Student: The site includes a tryptophan in a loop of the target, N-(5'-phosphoribosyl)anthranilate isomerase from a Gammaproteobacteria bacterium. Here are the sequences.

Target: MPTMSVVVKFCGITTVEDAIHSVDFGCNAIGLNFYEHSRRLVSLKTAEAIVRSIGNSVKTVAVFVDPEVEEVMRVVKEVRVDYLQFHGDESAAFCEQFQVPFVKAISVTEGFDFDEFSDKYRRARALMLDSSAGVDRGGTGTTFDWALWPKGAKQRIILAGGLDETNVAQAIQQTNPWAVDVASGIEKDGGPAKDAQKMEAFMNEVLRVGG

Starting minibinder, our first template: MAKLTIEEAQKKFEEALKEFKEAKKLLEKGDANLEEALRRFFKAAKLLREIMNVEGEDPKAWAKEHLPELLAAHREVQIKINQILFPYDEDDDD

Backbone model:
């Protein structure tokens, strides 16, 4: 009987303190956001400091939304992240050019065709399915999308969107994903700084459902 | 955060270090032990966080002296967990 373990990614890390907490609570990857309009935007200097502070303890993922080539290359050269994450309308060719493994994310909407998405981005190290919950709804970002979760896919799939400590166990049980991703569900009110108690509670729920 | 005496912190430190070492041993035996290793790892990590958050001058001084060993044990186990979860990527063909 195979033992299943779910990867946990804490996204939108903006400080060395929150990165160290991520390591201490046992998450497997952190996201650093380089999209200029993100509330979680991190400077190159801060991102480099974060990566230095955690070393090889967790994987680091640089997050972009429709970036310019030069923007991505600068991050790759200066920050030395483990993965790139493209969350916009980037083509497969665009994602593939940087010699760094990448994650391709898509917001699941009406008419979403997983087989088409998976084939188009077949070179992605992982795919992320994001259920963009409305601004007025926190933490309950469960959606009709979980019923659409692909079974038998050969690529690693990250479940994202609206997760927090109240719903992540249900999400894992329904989808059996390779990974879960959380950003706002572990933030202090008003973010983008993370709430250590929410980070710990999230990890405790992931562990509980696995045991 | 809970107030701990140095004696209570020492007991938690010893338990956490033991659990990290046992988790490491389980992971060295192979992936079949991952679930049990994770349970031990998170138990130890919770004890580590309690020690990190001690209050009072003398308990804080004690923690500052002892945390480096416990943090190193934590990192060692975390690295092994990630090696299992992110297998060597250079030749990862579908």
């Amino acid at each position: 009987m195979p033992t299943m373990s779910v990867v946990v990614k804490f996204c939108g890390i903006t400080t060395v303190e929150d990165a160290i907490h991520s390591v201490d609570f046992g998450c497997n990857a952190i996201g650093l956001n380089f999209y200029e309009h993100s509330r979680r935007l991190v400077s190159l200097k801060t991102a480099e400091a974060i990566v230095r502070s955690i070393g090889n303890s967790v994987k680091t993922v640089a997050v972009f939304v429709d970036p310019e080539v030069e923007e991505v290359m600068r991050v790759v050269k200066e920050v030395r992240v483990d993965y790139l994450q493209f969350h916009g309308d980037e083509s497969a060719a665009f994602c593939e050019q940087f010699q760094v493994p990448f994650v391709k994310a898509i917001s699941v909407t009406e008419g979403f065709d997983f087989d088409e998405f998976s084939d188009k981005y077949r070179r992605a190290r992982a795919l992320m399915l994001d259920s963009s919950a409305g601004v007025d709804r926190g933490g309950t970002g469960t959606t009709f999308d979980w019923a659409l979760w692909p079974k038998g896919a050969k690529q690693r799939i990250i479940l994202a969107g609206g997760l927090d400590e109240t719903n992540v166990a249900q999400a894992i049980q329904q989808t059996n994903p390779w990974a879960v991703d959380v950003a706002s569900g572990i933030e202090k009110d008003g973010g983008p700084a993370k709430d250590a108690q929410k980070m710990e509670a999230f990890m405790n729920e992931v562990l509980r459902v696995g045991g | 955060m809970a107030k701990l005496t140095i004696e209570e912190a020492q007991k938690k430190f010893e338990e956490a270090l033991k659990e990290f070492k046992e988790a490491k041993k389980l992971l060295e035996k192979g992936d079949a032990n991952l679930e049990e290793a994770l349970r031990r790892f998170f138990k130890a990590a919770k004890l580590l966080r309690e020690i990190m958050n001690v209050e009072g001058e003398d308990p804080k001084a004690w923690a500052k002296e002892h945390l480096p060993e416990l943090l190193a044990a934590h990192r060692e186990v975390q690295i092994k967990i990630n090696q299992i979860l992110f297998p060597y990527d250079e030749d990862d063909d579908d």

Tutor: That is Trp178, which shares the site with strand residues such as Val7 and helix residues such as Phe25. Every structure and binding effect we discuss is computed, not measured.

Student: Round one is Phe86Asp. This binder loop residue rests against target Val7, Asn28, Lys59 and Trp178.

Tutor: The change is predicted to diminish binding, and no reliable pose emerges. A small, charged aspartate probably cannot replace a ring covering largely nonpolar surface.

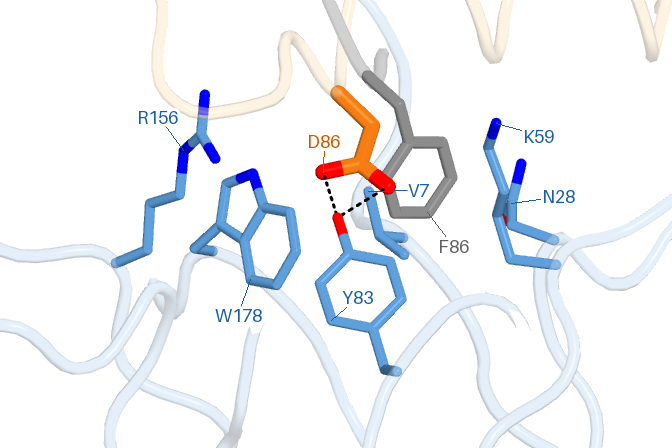
Phe86Asp near target Val7, Asn28, Lys59 and Trp178, with the old side chain gray, the new one orange and target residues blue. Only one of the repeated predictions is pictured each time, with dashes for its possible hydrogen bonds; a bond that most other predictions lack is treated as absent in the text.

Student: What about Arg49Asp, in the binder's second helix? The arginine lies against target Phe25.

Tutor: It too is predicted to diminish binding, leaving the pose uncertain. Aspartate lacks arginine's reach, and nearby target Asp24 and Glu200 may repel it.

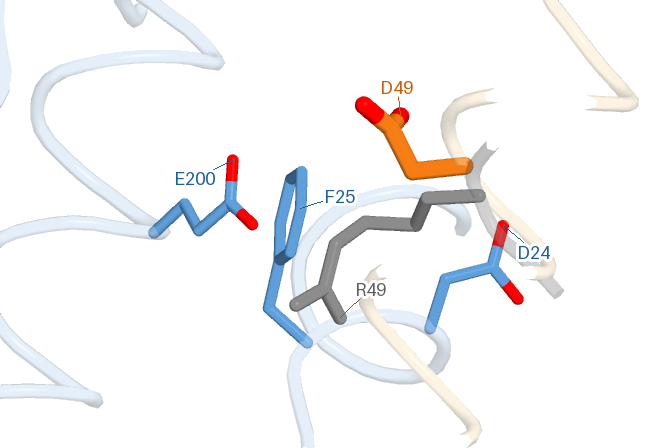
Arg49Asp with target Asp24, Phe25 and Glu200.

Student: Leu85Tyr alters a third-helix residue touching target Val7.

Tutor: Predicted binding is about the same, so leucine stays. Without a dependable pose, it is unclear how the ring is accommodated.

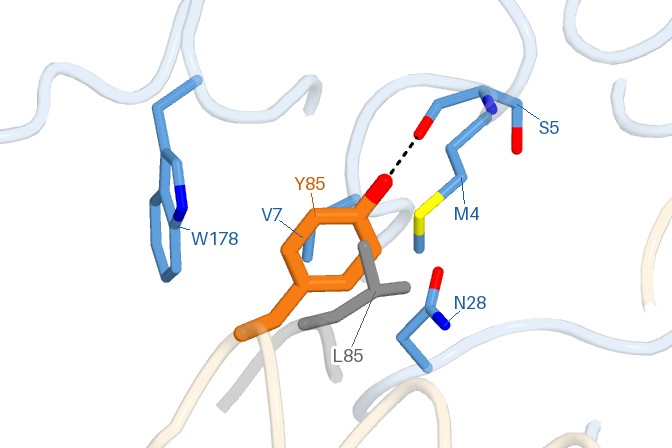
Leu85Tyr with target Ser5, Val7 and Asn28.

Student: And Asn82Gly? On the same helix, this asparagine hydrogen-bonds to target Asn28 and the backbone of target Ser57.

Tutor: That is expected to diminish binding, with no convincing placement. Glycine has no side chain to make those bonds and may also loosen the helix.

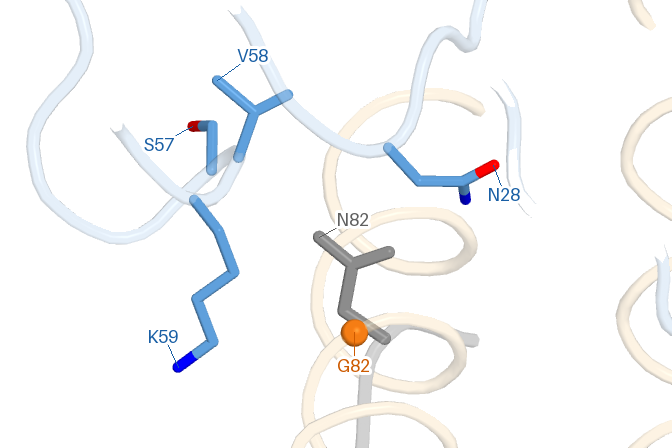
Asn82Gly with target Asn28, Ser57 and Lys59.

Student: In His74Glu, the third-helix histidine bonds to the backbone of target Val23 and touches target Asp24.

Tutor: Binding is predicted to diminish, and the pose is doubtful. Glutamate cannot ordinarily donate a hydrogen bond to a carbonyl, and it probably repels that aspartate.

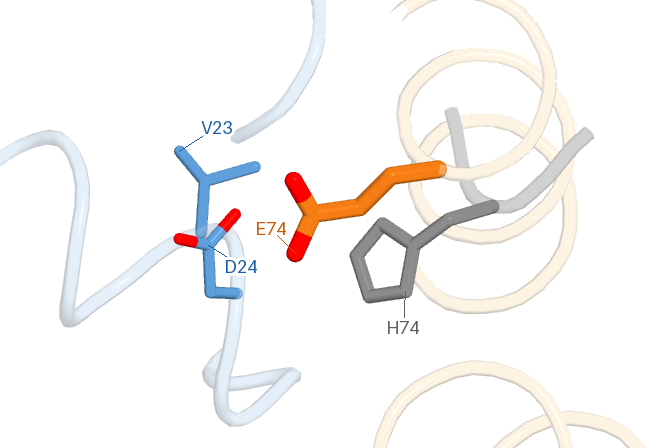
His74Glu, laid onto the earlier design's pose, with target Val23 and Asp24.

Student: Arg39Lys changes a second-helix residue with no consistent target contact.

Tutor: It is predicted to leave binding essentially unchanged. Lysine keeps the charge and likewise finds no lasting partner. Binder Ile79 gains contact with target Ser57, but we keep the starting template.

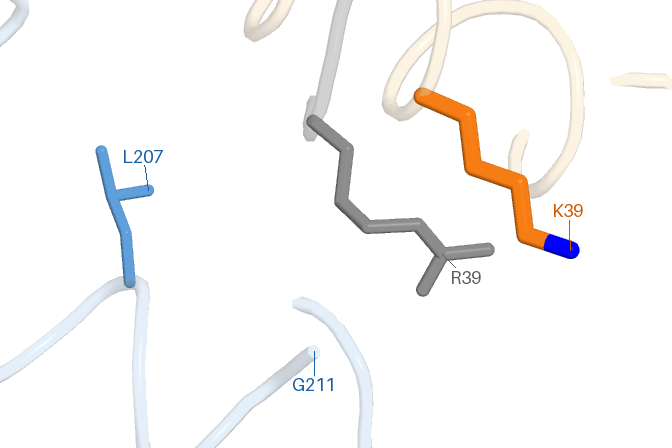
Arg39Lys with target Leu207 and Gly211.

Student: Asp31Glu sits in a binder loop, where the aspartate also has no stable contact.

Tutor: This is predicted to boost binding, and it enters the template. Glutamate makes no stable contact either. Binder Asn82 now nestles against target Asn28, but the contacts do not really explain the gain.

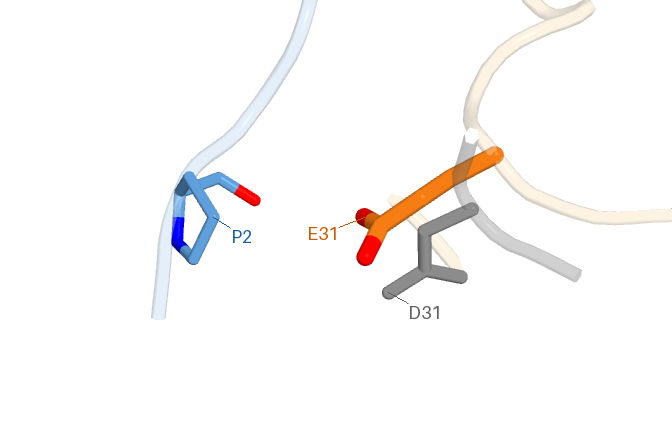
Asp31Glu with target Pro2.

Student: How does Leu85Trp fare, replacing the leucine against target Val7?

Tutor: It is predicted to diminish binding sharply, and no trustworthy pose remains. Since tyrosine was roughly neutral on the earlier template, tryptophan's larger double ring may exceed the available room.

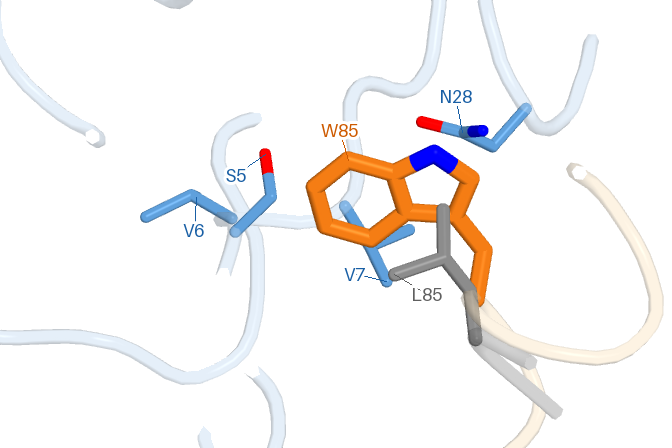
Leu85Trp, laid onto the earlier design's pose, with target Ser5, Val7 and Asn28.

Student: Lys46His concerns a second-helix lysine without a regular partner on the target.

Tutor: Modelled binding hardly moves, so the template stands. Histidine hydrogen-bonds to target Glu200, but an exposed bond may gain little over bonding to water.

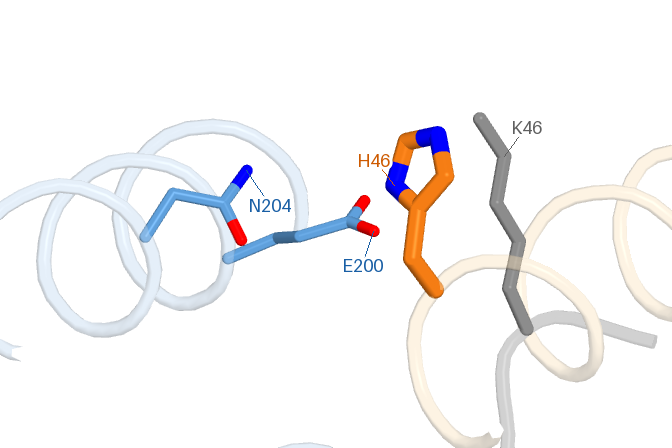
Lys46His with target Glu200 and Asn204.

Student: Then Arg75Lys, where the third-helix arginine leans on target Val23?

Tutor: Despite preserving charge, it is predicted to diminish binding. The pose is unreliable, though arginine's broad, flat tip may cover this surface better than lysine can.

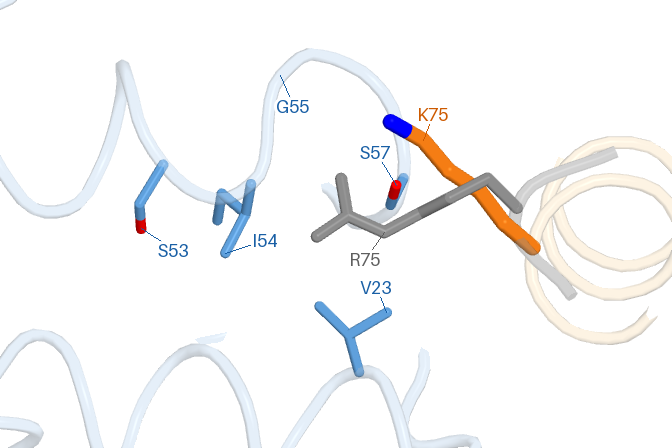
Arg75Lys with target Val23, Ser53 and Ser57.

Student: Consider Asn82Phe. The template's asparagine touches target Asn28, bonding to its side chain and to the backbones of target Asn28 and Ser57.

Tutor: The prediction is greatly diminished binding, without a credible pose. Phenylalanine cannot make those bonds and probably crowds a polar spot.

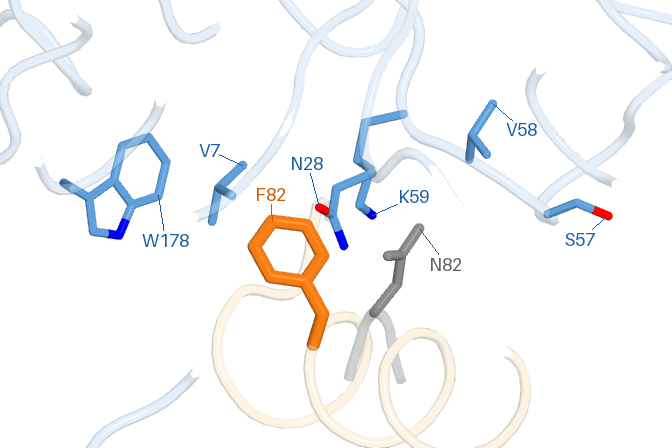
Asn82Phe with target Asn28, Ser57 and Lys59.

Student: Gln78Leu replaces a third-helix glutamine that hydrogen-bonds to the backbone of target Cys27.

Tutor: The swap is predicted to boost binding and joins Glu31 in the template. Leucine packs against target Val58, and binder Pro87 meets target Arg156, while binder Asn82 loses its bond to the target's Asn28 backbone. Nonpolar packing here apparently outweighs the lost hydrogen bonds.

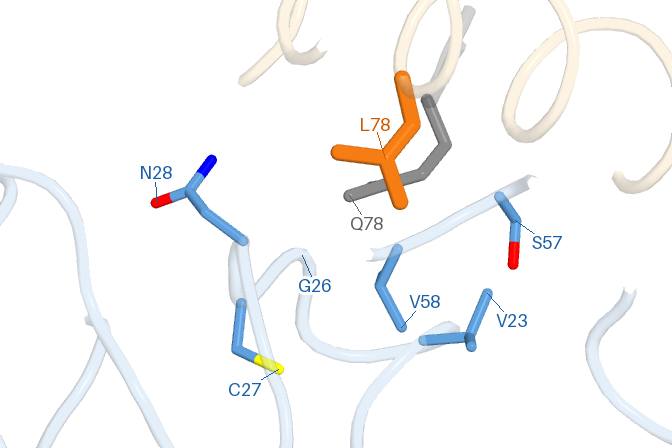
Gln78Leu with target Val23, Gly26, Cys27 and Val58.

Student: Take Leu34Phe, at a second-helix leucine making no persistent target contact.

Tutor: Binding is predicted to hold steady, and leucine remains. The ring reaches target Ser5, and binder Phe42 gains target Gly26 and Met203. Binder Arg75 trades packing on target Val23 for a bond to the target's Ser53 backbone. Gains and losses may cancel.

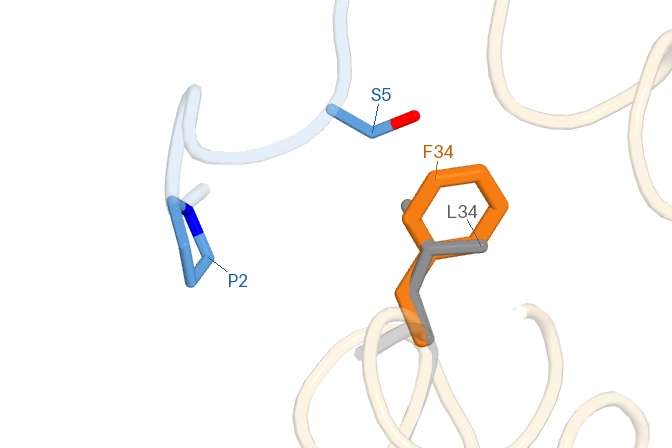
Leu34Phe with target Pro2 and Ser5.

Student: With Leu38Lys, the old second-helix residue sits against target Ser5.

Tutor: That is predicted to boost binding strongly, so it is carried forward. Lysine still packs there and adds hydrogen bonds to target Ser5 and the backbone of target Gly211, the chain's end. Binder Arg49 bonds to the target's Asp24 backbone but loses packing against target Glu200. Binder Phe42 again gains target Gly26 and Met203, but that brought no net benefit with Leu34Phe, so lysine's polar tip is the likelier explanation.

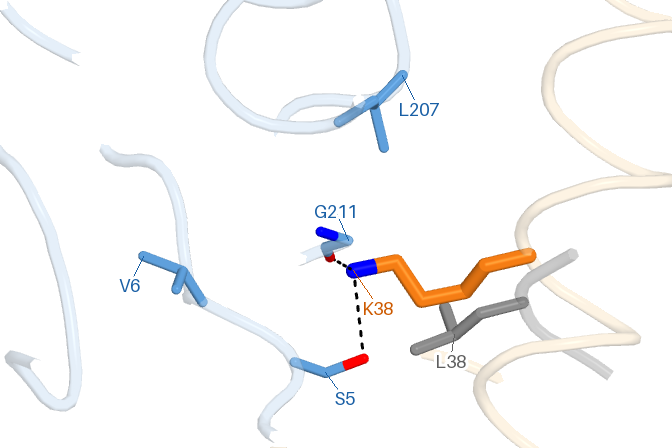
Leu38Lys with target Ser5, Leu207 and Gly211.

Student: What happens with Asn82Asp? The asparagine touches and bonds to target Asn28, and bonds to the target's Ser57 backbone.

Tutor: A large drop in binding is predicted. Aspartate forms a salt bridge with target Lys59 but loses the original bonds. Binder Glu35 and Leu85 gain contacts with target Ser5 and Asn28 respectively, while binder Arg49, Leu78 and Ile79 lose theirs with target Asp24, Val58 and Ser57. Taken with glycine and phenylalanine, this suggests the position needs a compact amide that both donates and accepts hydrogen bonds.

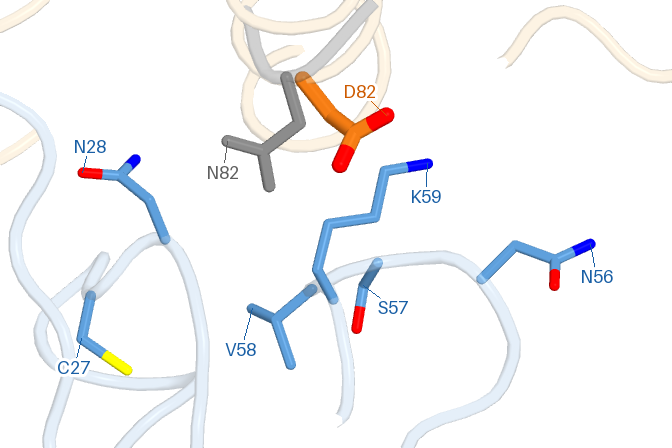
Asn82Asp with target Asn28, Ser57, Val58 and Lys59.

Student: Which design comes out best overall?

Tutor: The one with Asp31Glu + Gln78Leu + Leu38Lys. It is predicted to bind far better than the start, with a confidently modelled interface.

Its sequence: MAKLTIEEAQKKFEEALKEFKEAKKLLEKGEANLEEAKRRFFKAAKLLREIMNVEGEDPKAWAKEHLPELLAAHREVLIKINQILFPYDEDDDD

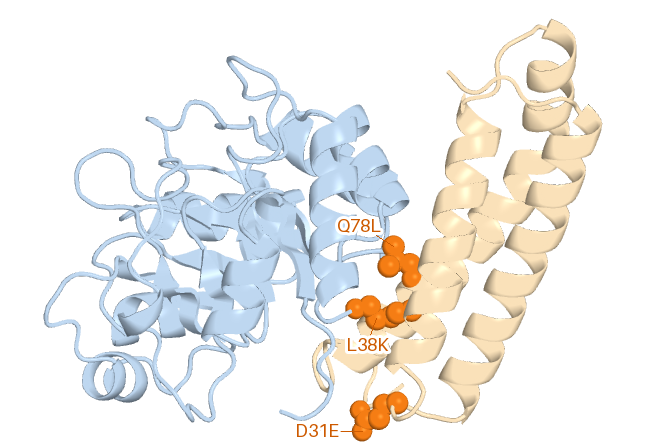
The final complex, with the target pale blue, the binder pale orange and side chains differing from the start as orange spheres.

Student: So what does this target want from a binder?

Tutor: The predictions favor nonpolar packing with precisely placed polar groups. Binder Phe86 covers target Val7 and Trp178, Leu78 fits against target Val23 and Val58, and Leu85 meets target Val7. Binder Phe42, never varied, lies over target Gly26, Met203 and Leu207.

On the polar side, they favor binder Asn82 beside target Asn28 and Ser57, and a long hydrogen-bond donor, Lys38, reaching target Ser5 and Gly211. Binder Arg49, His74 and Arg75 suit the acidic stretch: all contact target Asp24 in the final model, and Arg49 forms a salt bridge with target Glu200. Binder Glu31 is favored for unclear reasons.

They argue against acidic replacements at binder positions 49, 74, 82 and 86, glycine or phenylalanine at 82, tryptophan at 85, and lysine at 75.